Reshaping a nanobody against the enamine deaminase RidA

The starting design is a 120-residue nanobody (VHH) modelled against helices and loops of RidA, a YjgF/YER057c/UK114 family protein from Streptosporangiaceae. All structures here are computed, and every verdict on binding comes from a prediction about the interface, not a measurement.

Target sequence: MTMKISRFNPDQLHETPGYHHVTVVTPGRMAFLAGQCPLDRTGALVGPDDLDAQIDQVAANALTALTAIGAQPKHVVRSVIYVVSQNREELAHAWRRLNDSVIGPAFTTASTLLGVAQLGFSGQLVEVDLTAALPD

Starting nanobody: QVQLQESGGGLVQAGGSLRLSCAASGRTSSNYAMAWFRQTPGKEREFVAAISRKRGITLYADSVKGRLTISRGNAKNTVSLQMNVLKPDDTAVYYCAALPLGDDPGDAYWGQGTQVTVSS

Computed backbone of the complex, before any changes:
Amino acid sequence: MTMKISRFNPDQLHETPGYHHVTVVTPGRMAFLAGQCPLDRTGALVGPDDLDAQIDQVAANALTALTAIGAQPKHVVRSVIYVVSQNREELAHAWRRLNDSVIGPAFTTASTLLGVAQLGFSGQLVEVDLTAALPD
Amino acid sequence: QVQLQESGGGLVQAGGSLRLSCAASGRTSSNYAMAWFRQTPGKEREFVAAISRKRGITLYADSVKGRLTISRGNAKNTVSLQMNVLKPDDTAVYYCAALPLGDDPGDAYWGQGTQVTVSS
């Protein structure tokens, strides 16, 4: 059996806006990425006070990290999105932008979206935490 | 089946410019993102730039930000990579890729690559 990722929504659970309630993976190598932050290679914040710029930097950093381990967004099996915001519409906006980006497949899996009071770097508005199942 | 053909590689002096093009052909109704990757001998392949199909959201690796620009070409399923202020570190084989989007993973499609060489 080759590595297989199965995503499904039990009929007894609510309809989702793109993610799946359950993701199941056959045994294999797993990669746990550190939370990706909107920092450039020097560690400087990209896009101060600009949520869209920060989302895009996080997505680029995530794609860079996945590429380095031979993975693609479709190999992501768990994702958590953190947004510094008390505004549900900003959370929905971040969700849509990530889903519309090149890493959108990372959010068809089991996913959690949270509004939080703060993140770890000064001025940071968004962070994305990914787990991938690696191809052989 | 999607087939990808890169063009526009070559030799250029540092500080110069090149424009890479990639045309996707074949039957697809799938939602694919287009991307450029590069690889130098002895190093891992690295992400360079990508553009999503739906909203055209562009992503760039930090090493190329501000110098390289990905854009859609005139024809459907084509992309270009405008490469300005080239540095010797940009020397690599550049690969075009079509990355599947959506919830059912399909295979990525890769071009054969085009060599870019930047001399001092």
């Amino acid at each position: 059996m080759t590595m297989k990722i199965s995503r499904f929504n039990p009929d007894q659970l609510h309809e989702t806006p793109g993610y799946h309630h359950v993701t199941v993976v056959t045994p294999g190598r797993m990669a746990f990425l550190a939370g990706q932050c909107p920092l450039d290679r020097t560690g400087a914040l990209v896009g101060p006070d600009d949520l869209d710029a920060q989302i895009d930097q996080v997505a680029a950093n995530a794609l860079t990290a996945l590429t380095a381990i031979g993975a693609q967004p479709k190999h992501v099996v768990r994702s958590v999105i953190y947004v510094v915001s008390q505004n549900r519409e900003e959370l929905a906006h971040a969700w849509r932008r990530l889903n519309d980006s090149v890493i959108g497949p990372a959010f068809t899996t089991a996913s959690t979206l949270l509004g939080v009071a703060q993140l770890g770097f000064s001025g940071q508005l968004v962070e994305v935490d990914l787990t991938a199942a690696l191809p052989d | 089946q999607v087939q990808l053909q890169e063009s526009g590689g070559g030799l250029v002096q540092a500080g110069g410019s090149l424009r890479l093009s990639c045309a996707a052909s074949g039957r697809t109704s799938s939602n694919y993102a287009m991307a450029w990757f590069r690889q130098t001998p002895g190093k891992e392949r690295e992400f360079v730039a990508a553009i999503s199909r739906k909203r055209g959201i562009t992503l760039y690796a930090d090493s190329v930000k501000g110098r390289l620009t990905i854009s859609r070409g005139n024809a459907k399923n084509t992309v270009s990579l405008q490469m300005n202020v080239l540095k010797p570190d940009d020397t690599a084989v550049y690969y075009c890729a079509a990355l599947p989007l959506g919830d059912d993973p399909g295979d990525a499609y890769w071009g054969q690559g085009t060599q870019v060489t930047v001399s001092s």

Residues are numbered sequentially along each chain, not by an antibody scheme. The binder's Ala33, Ala50, Leu59 and Leu101 gather around target Val102. Nearby in CDR2, Ser52, Arg55 and Ile57 meet the target surface formed by Arg97, Asp100 and Ser101. The framework takes part too: Phe37 and Phe47 lie against the target helix bearing Leu63 and Thr67, while Asp62 and Lys65 hydrogen-bond to target Gln57. CDR3 reaches target Lys74. Each step makes a swap in the running best, which at first is this design.

1. Asp103→Glu, in CDR3, is predicted to be very harmful. The aspartate only grazes target His20 and Thr108, and glutamate keeps its charge while adding one methylene group. Even so, the variant cannot be placed reliably on the target. Such faint contacts do not explain so large a loss.

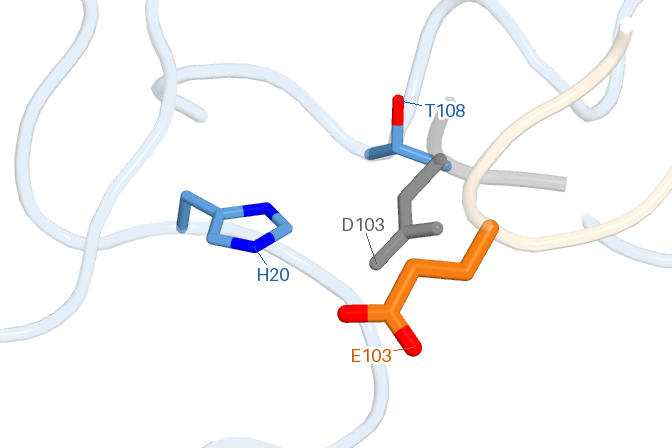
Asp103→Glu near target His20 and Thr108, with the old side chain in gray, the new one in orange and target residues in blue. Throughout, dashed lines are the polar contacts of just the one model drawn; the discussion ignores those that don't recur across predictions.

2. Lys54→Ala, in CDR2, gives a poorer predicted binder. The lysine sits at the edge of contact with target Asp100, whereas alanine makes no lasting contact. Opposite charges attract without close packing, so the lysine may contribute more than its light touch suggests.

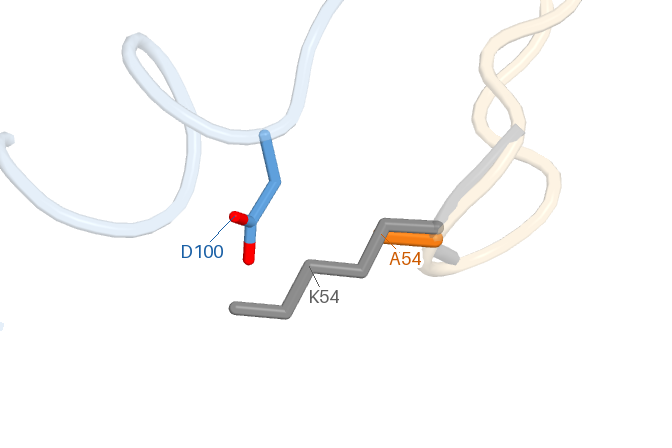
Lys54→Ala, shown with target Asp100.

3. Ser52→Gly, in CDR2, is predicted to be harmful. Serine hydrogen-bonds to the backbone of target Asp100 and rests against Ser101, while glycine merely brushes target Val102. Elsewhere, binder Pro105 meets the target's own Pro105, and binder Arg55 is no longer close to the like charge of target Arg97. Those changes apparently cannot make up for the missing hydroxyl.

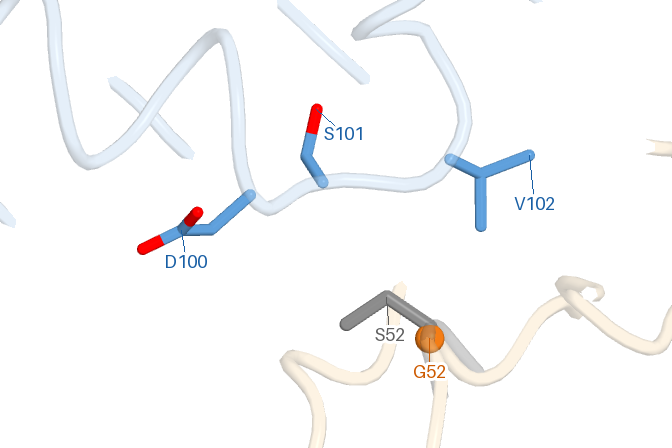
Ser52→Gly beside target Asp100, Ser101 and Val102.

4. Leu99→Tyr, in CDR3, makes a poorer predicted binder. Leucine only skims target Gln72 and Val102, and tyrosine makes fuller contact with the valine. However, binder Leu59 loses its contact with that same valine, and binder Leu101 leaves target Pro105. The ring seems to gain its place at the expense of existing packing.

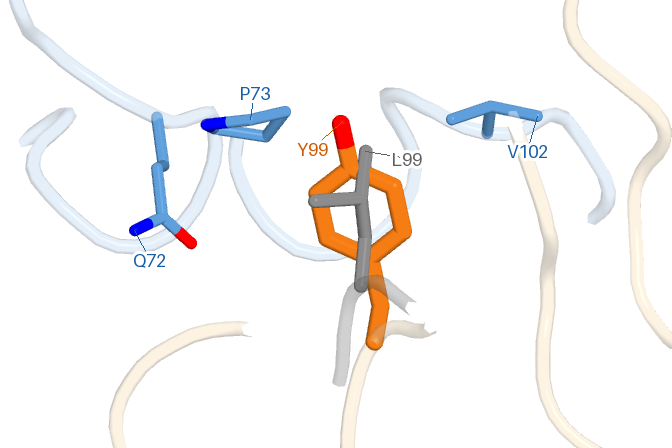
Leu99→Tyr with target Gln72, Pro73 and Val102.

5. Ser52→Asp is predicted to be very harmful. With the hydroxyl that bonds to target Asp100 replaced, the model finds no dependable arrangement for the complex. A charged aspartate cannot donate a hydrogen bond as serine does, and it would bring a larger, negative group close to an acidic target residue. Either could contribute.

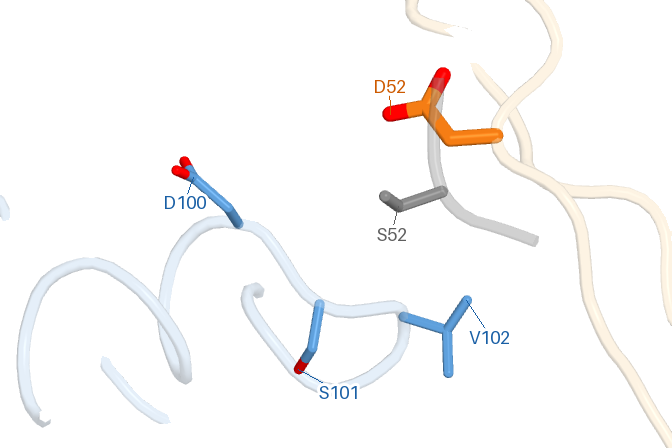
Ser52→Asp beside target Asp100, Ser101 and Val102.

6. Ser52→Phe yields a far poorer predicted binder. Serine's close fit against target Asp100 and Ser101 probably leaves no room for a ring, and the variant's placement is uncertain. Taken together, glycine, aspartate and phenylalanine suggest that this position needs both small size and a group that can bond to the target backbone.

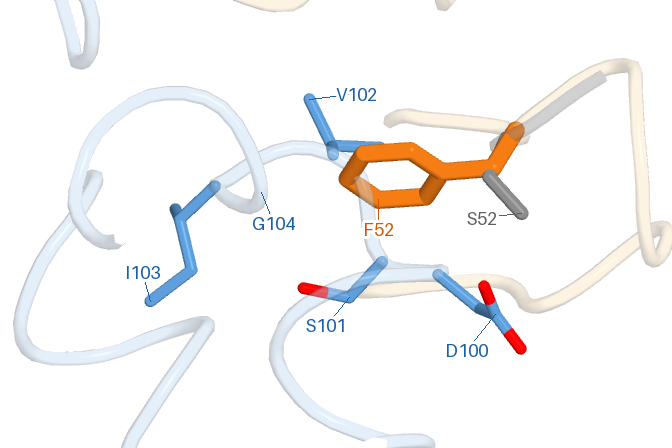
Ser52→Phe laid onto the earlier design's pose, with target residues Asp100 through Gly104.

7. Pro100→Lys, in CDR3, is predicted to do great harm. The proline has only glancing contact with target Gln72, Lys74 and Pro105, yet the lysine variant has no convincing docked position. Proline restricts the backbone and may hold the loop in shape. A new positive charge near target Lys74 could also be unfavorable.

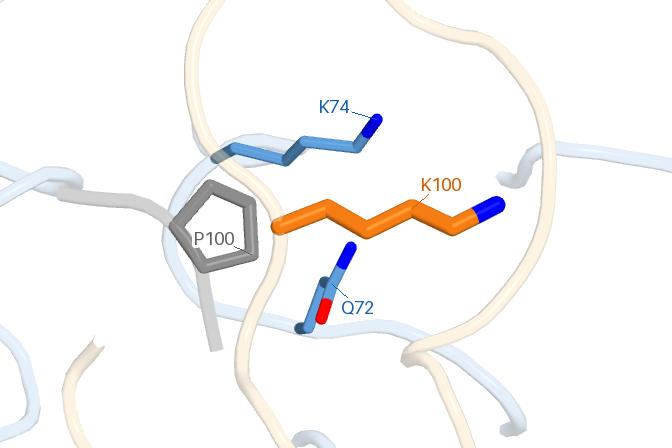
Pro100→Lys near target Gln72 and Lys74.

8. Ile57→Tyr, in CDR2, is a poorer predicted binder than the running best. Isoleucine lies across target Arg97, Asp100 and Ser101, and tyrosine keeps the arginine and aspartate but loses the serine. Binder Arg55 is also no longer near target Arg97, which does not rescue the swap. The compact, branched side chain seems to fit this surface better than a long, flat one.

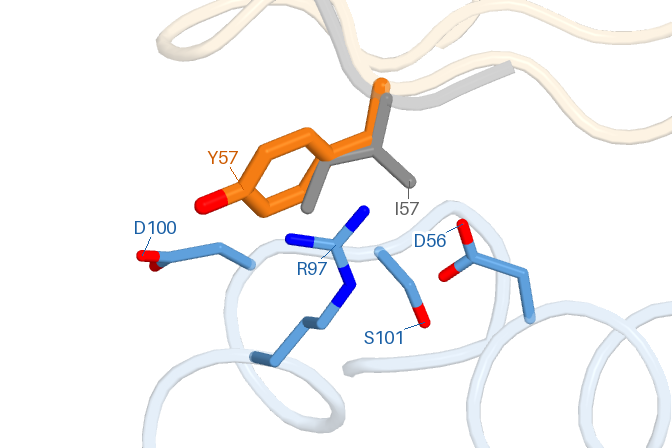
Ile57→Tyr with target Asp56, Arg97, Asp100 and Ser101.

9. Arg55→Gln, in CDR2, is predicted to be harmless but brings no gain, so it is not kept. Arginine forms a salt bridge with target Asp100 while sitting near the positive target Arg97. Glutamine still touches Asp100 but has neither charge interaction, and binder Phe47 picks up contact with target Thr64. The lost attraction and the relieved repulsion may roughly cancel.

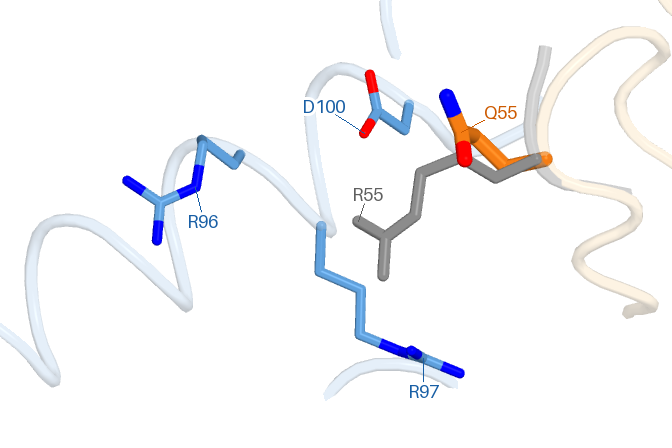
Arg55→Gln beside target Arg96, Arg97 and Asp100.

10. Ala50→Asn, in CDR2, gives a much poorer predicted binder. Alanine's methyl group sits against target Val102, and with asparagine no trustworthy complex emerges. A larger, polar amide would probably crowd this hydrophobic contact and shed water without finding new hydrogen-bond partners.

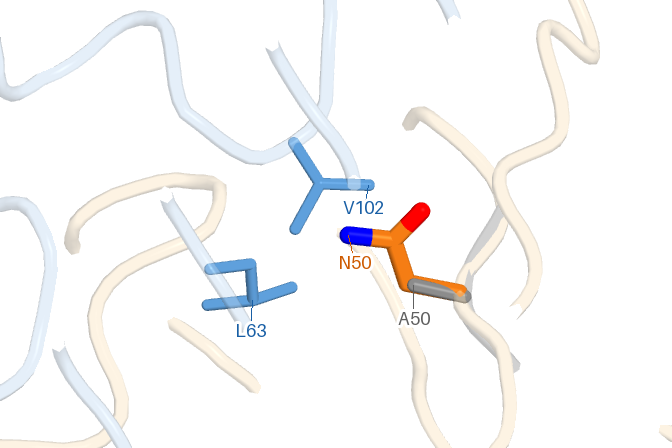
Ala50→Asn laid onto the earlier design's pose, with target Leu63 and Val102.

11. Asp107→His, in CDR3, is predicted to be severely harmful. The aspartate forms a salt bridge with target Lys74, which a bulkier and mostly neutral histidine cannot reproduce. The variant has no well-defined position on the target, suggesting that the aspartate helps anchor CDR3.

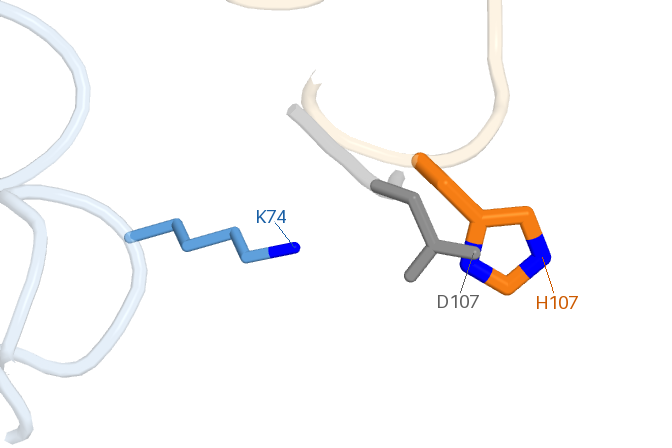
Asp107→His laid onto the earlier design's pose, with target Lys74.

12. Asn31→Ile, in CDR1, is predicted to be helpful and joins the running best. Neither side chain makes a lasting contact with the target. The gain appears next door, where binder Tyr32 now hydrogen-bonds to the backbone of target Val102 and nestles against that valine and target Pro105. The effect is probably indirect, with isoleucine favoring a loop shape that presents the tyrosine to the target.

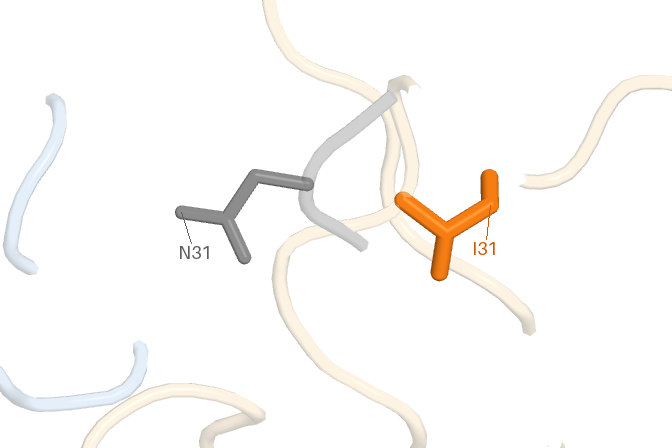
Asn31→Ile, with the old binder laid onto the new pose and no target residue close enough to draw.

13. Gly102→Asp, in CDR3, leaves predicted binding about the same and is not carried forward. Glycine hardly reaches target Lys74, whereas aspartate forms a salt bridge with it. A new ion pair need not be a net gain: taking water away from the charges, or losing glycine's backbone freedom, may offset the attraction.

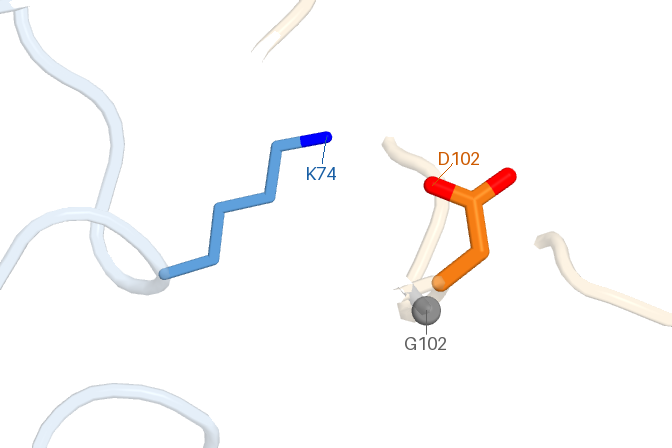
Gly102→Asp, shown with target Lys74.

14. Leu99→Met is predicted to be harmless, though no improvement, and leucine stays. Methionine settles against target Val102, which leucine only skims. Unlike tyrosine in step 4, it costs no contacts elsewhere, perhaps because it is more flexible. In neither case does closer contact with the valine from this position improve the prediction.

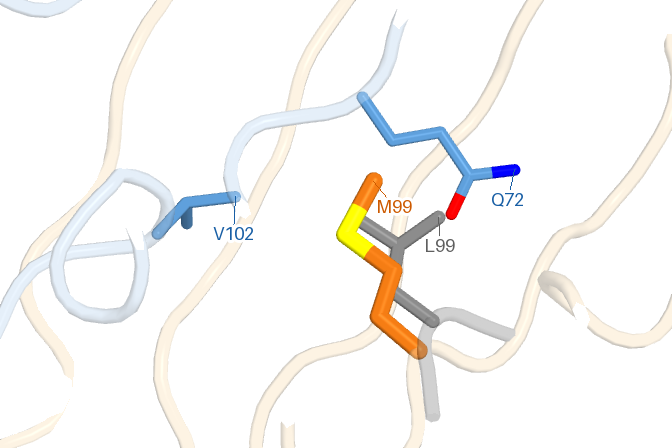
Leu99→Met with target Gln72 and Val102.

15. Arg55→Lys is neither a better nor a poorer predicted binder, so arginine remains. Lysine touches target Asp100 without arginine's salt bridge or its closeness to target Arg97. Binder Lys54, which in the running best now lies against Asp100 and forms a salt bridge with it, loses those interactions too. As with glutamine, less attraction may be balanced by less repulsion.

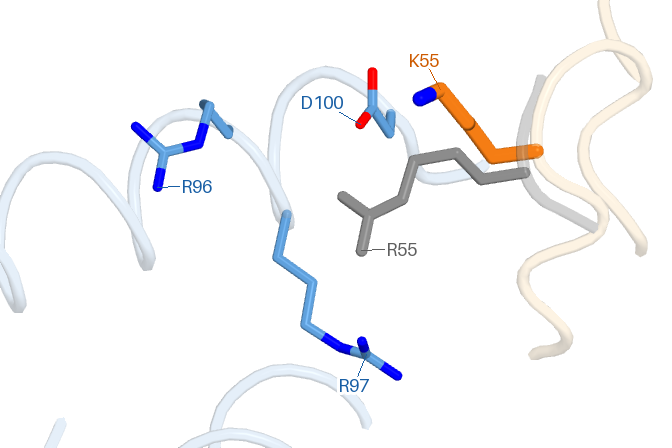
Arg55→Lys beside target Arg96, Arg97 and Asp100.

16. Ala33→Leu, in CDR1, is predicted to be very harmful. Alanine is already in direct contact with target Val102, and the leucine variant cannot be docked with any certainty. Since leucine is also hydrophobic, size is the likely problem. Like position 50, this spot seems to have room for little more than a methyl group.

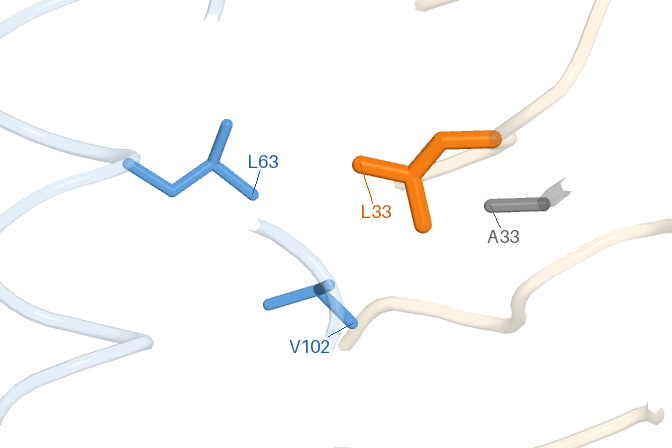
Ala33→Leu near target Leu63 and Val102.

17. Ala108→Tyr, in CDR3, gives a better predicted binder and is carried forward. Alanine scarcely reaches target Gln72, while tyrosine lies against it, and binder Asp107 gains a hydrogen bond to the same glutamine. The ring appears to fill available space and may help position its neighbor.

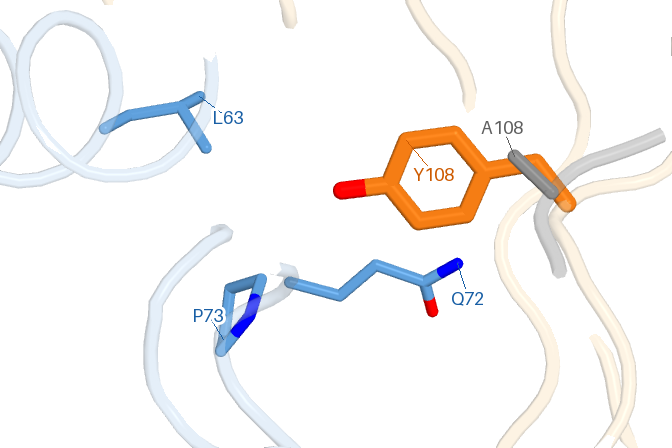
Ala108→Tyr with target Leu63, Gln72 and Pro73.

18. Asp107→Gln is predicted to be harmful, and the aspartate stays. In the running best it hydrogen-bonds to target Gln72, which the replacement only brushes. Glutamine can form hydrogen bonds too, but it is longer and uncharged. Along with histidine in step 11, this suggests that a short carboxylate suits the position, whether its target partner is Lys74 or Gln72.

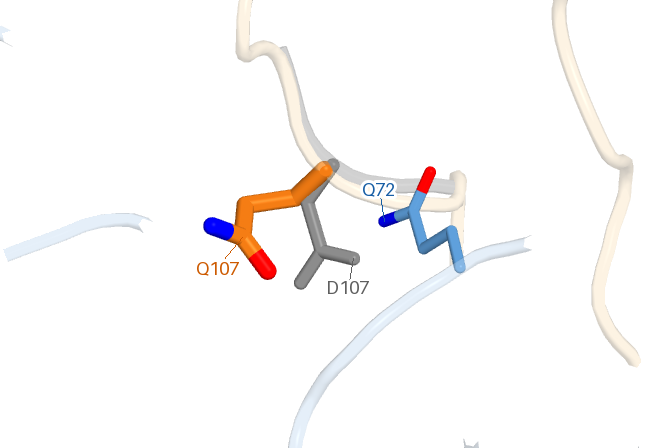
Asp107→Gln, shown with target Gln72.

The best design overall is Asn31→Ile + Ala108→Tyr. It is a far better predicted binder than the start, and its interface is modelled with confidence.

Final nanobody: QVQLQESGGGLVQAGGSLRLSCAASGRTSSIYAMAWFRQTPGKEREFVAAISRKRGITLYADSVKGRLTISRGNAKNTVSLQMNVLKPDDTAVYYCAALPLGDDPGDYYWGQGTQVTVSS

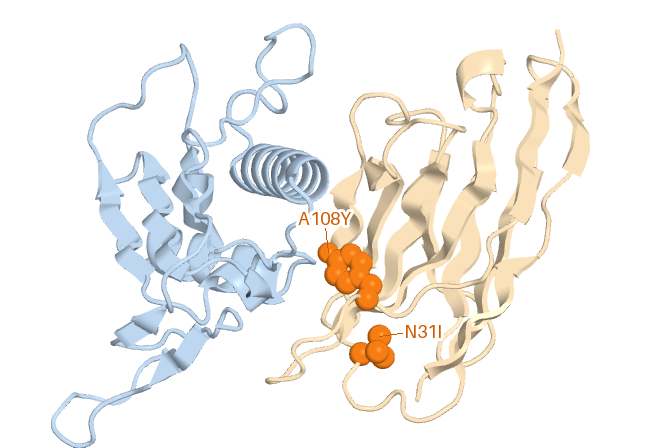
The whole final complex, with the target in pale blue, the binder in pale orange and the side chains from Asn31→Ile + Ala108→Tyr as orange spheres.

Against this target, the predictions favor a close, largely nonpolar fit around its Val102. That means small side chains at binder positions 33 and 50, Leu59 alongside, and Tyr32 reaching the valine's backbone, apparently helped by Ile31. Around target Asp100 and Ser101, they favor the binder's small, hydrogen-bonding Ser52, positive Lys54 and branched Ile57, while position 55 accepts arginine, lysine or glutamine.

At the target's Gln72 and Lys74, the preferred CDR3 offers the short, acidic Asp107 and aromatic Tyr108 to the glutamine, and the backbone of Asp104 and Gly106 to the lysine. Framework Phe37, Phe47, Asp62 and Lys65 complete the modelled interface, although no swap tests them.

The predictions argue against adding bulk at binder positions 33, 50 and 52, placing tyrosine at 57 or 99, or removing the charge at 54 or 107. They also favor keeping binder Pro100 and Asp103, where the swaps tried are very costly even though both residues make little contact with the target.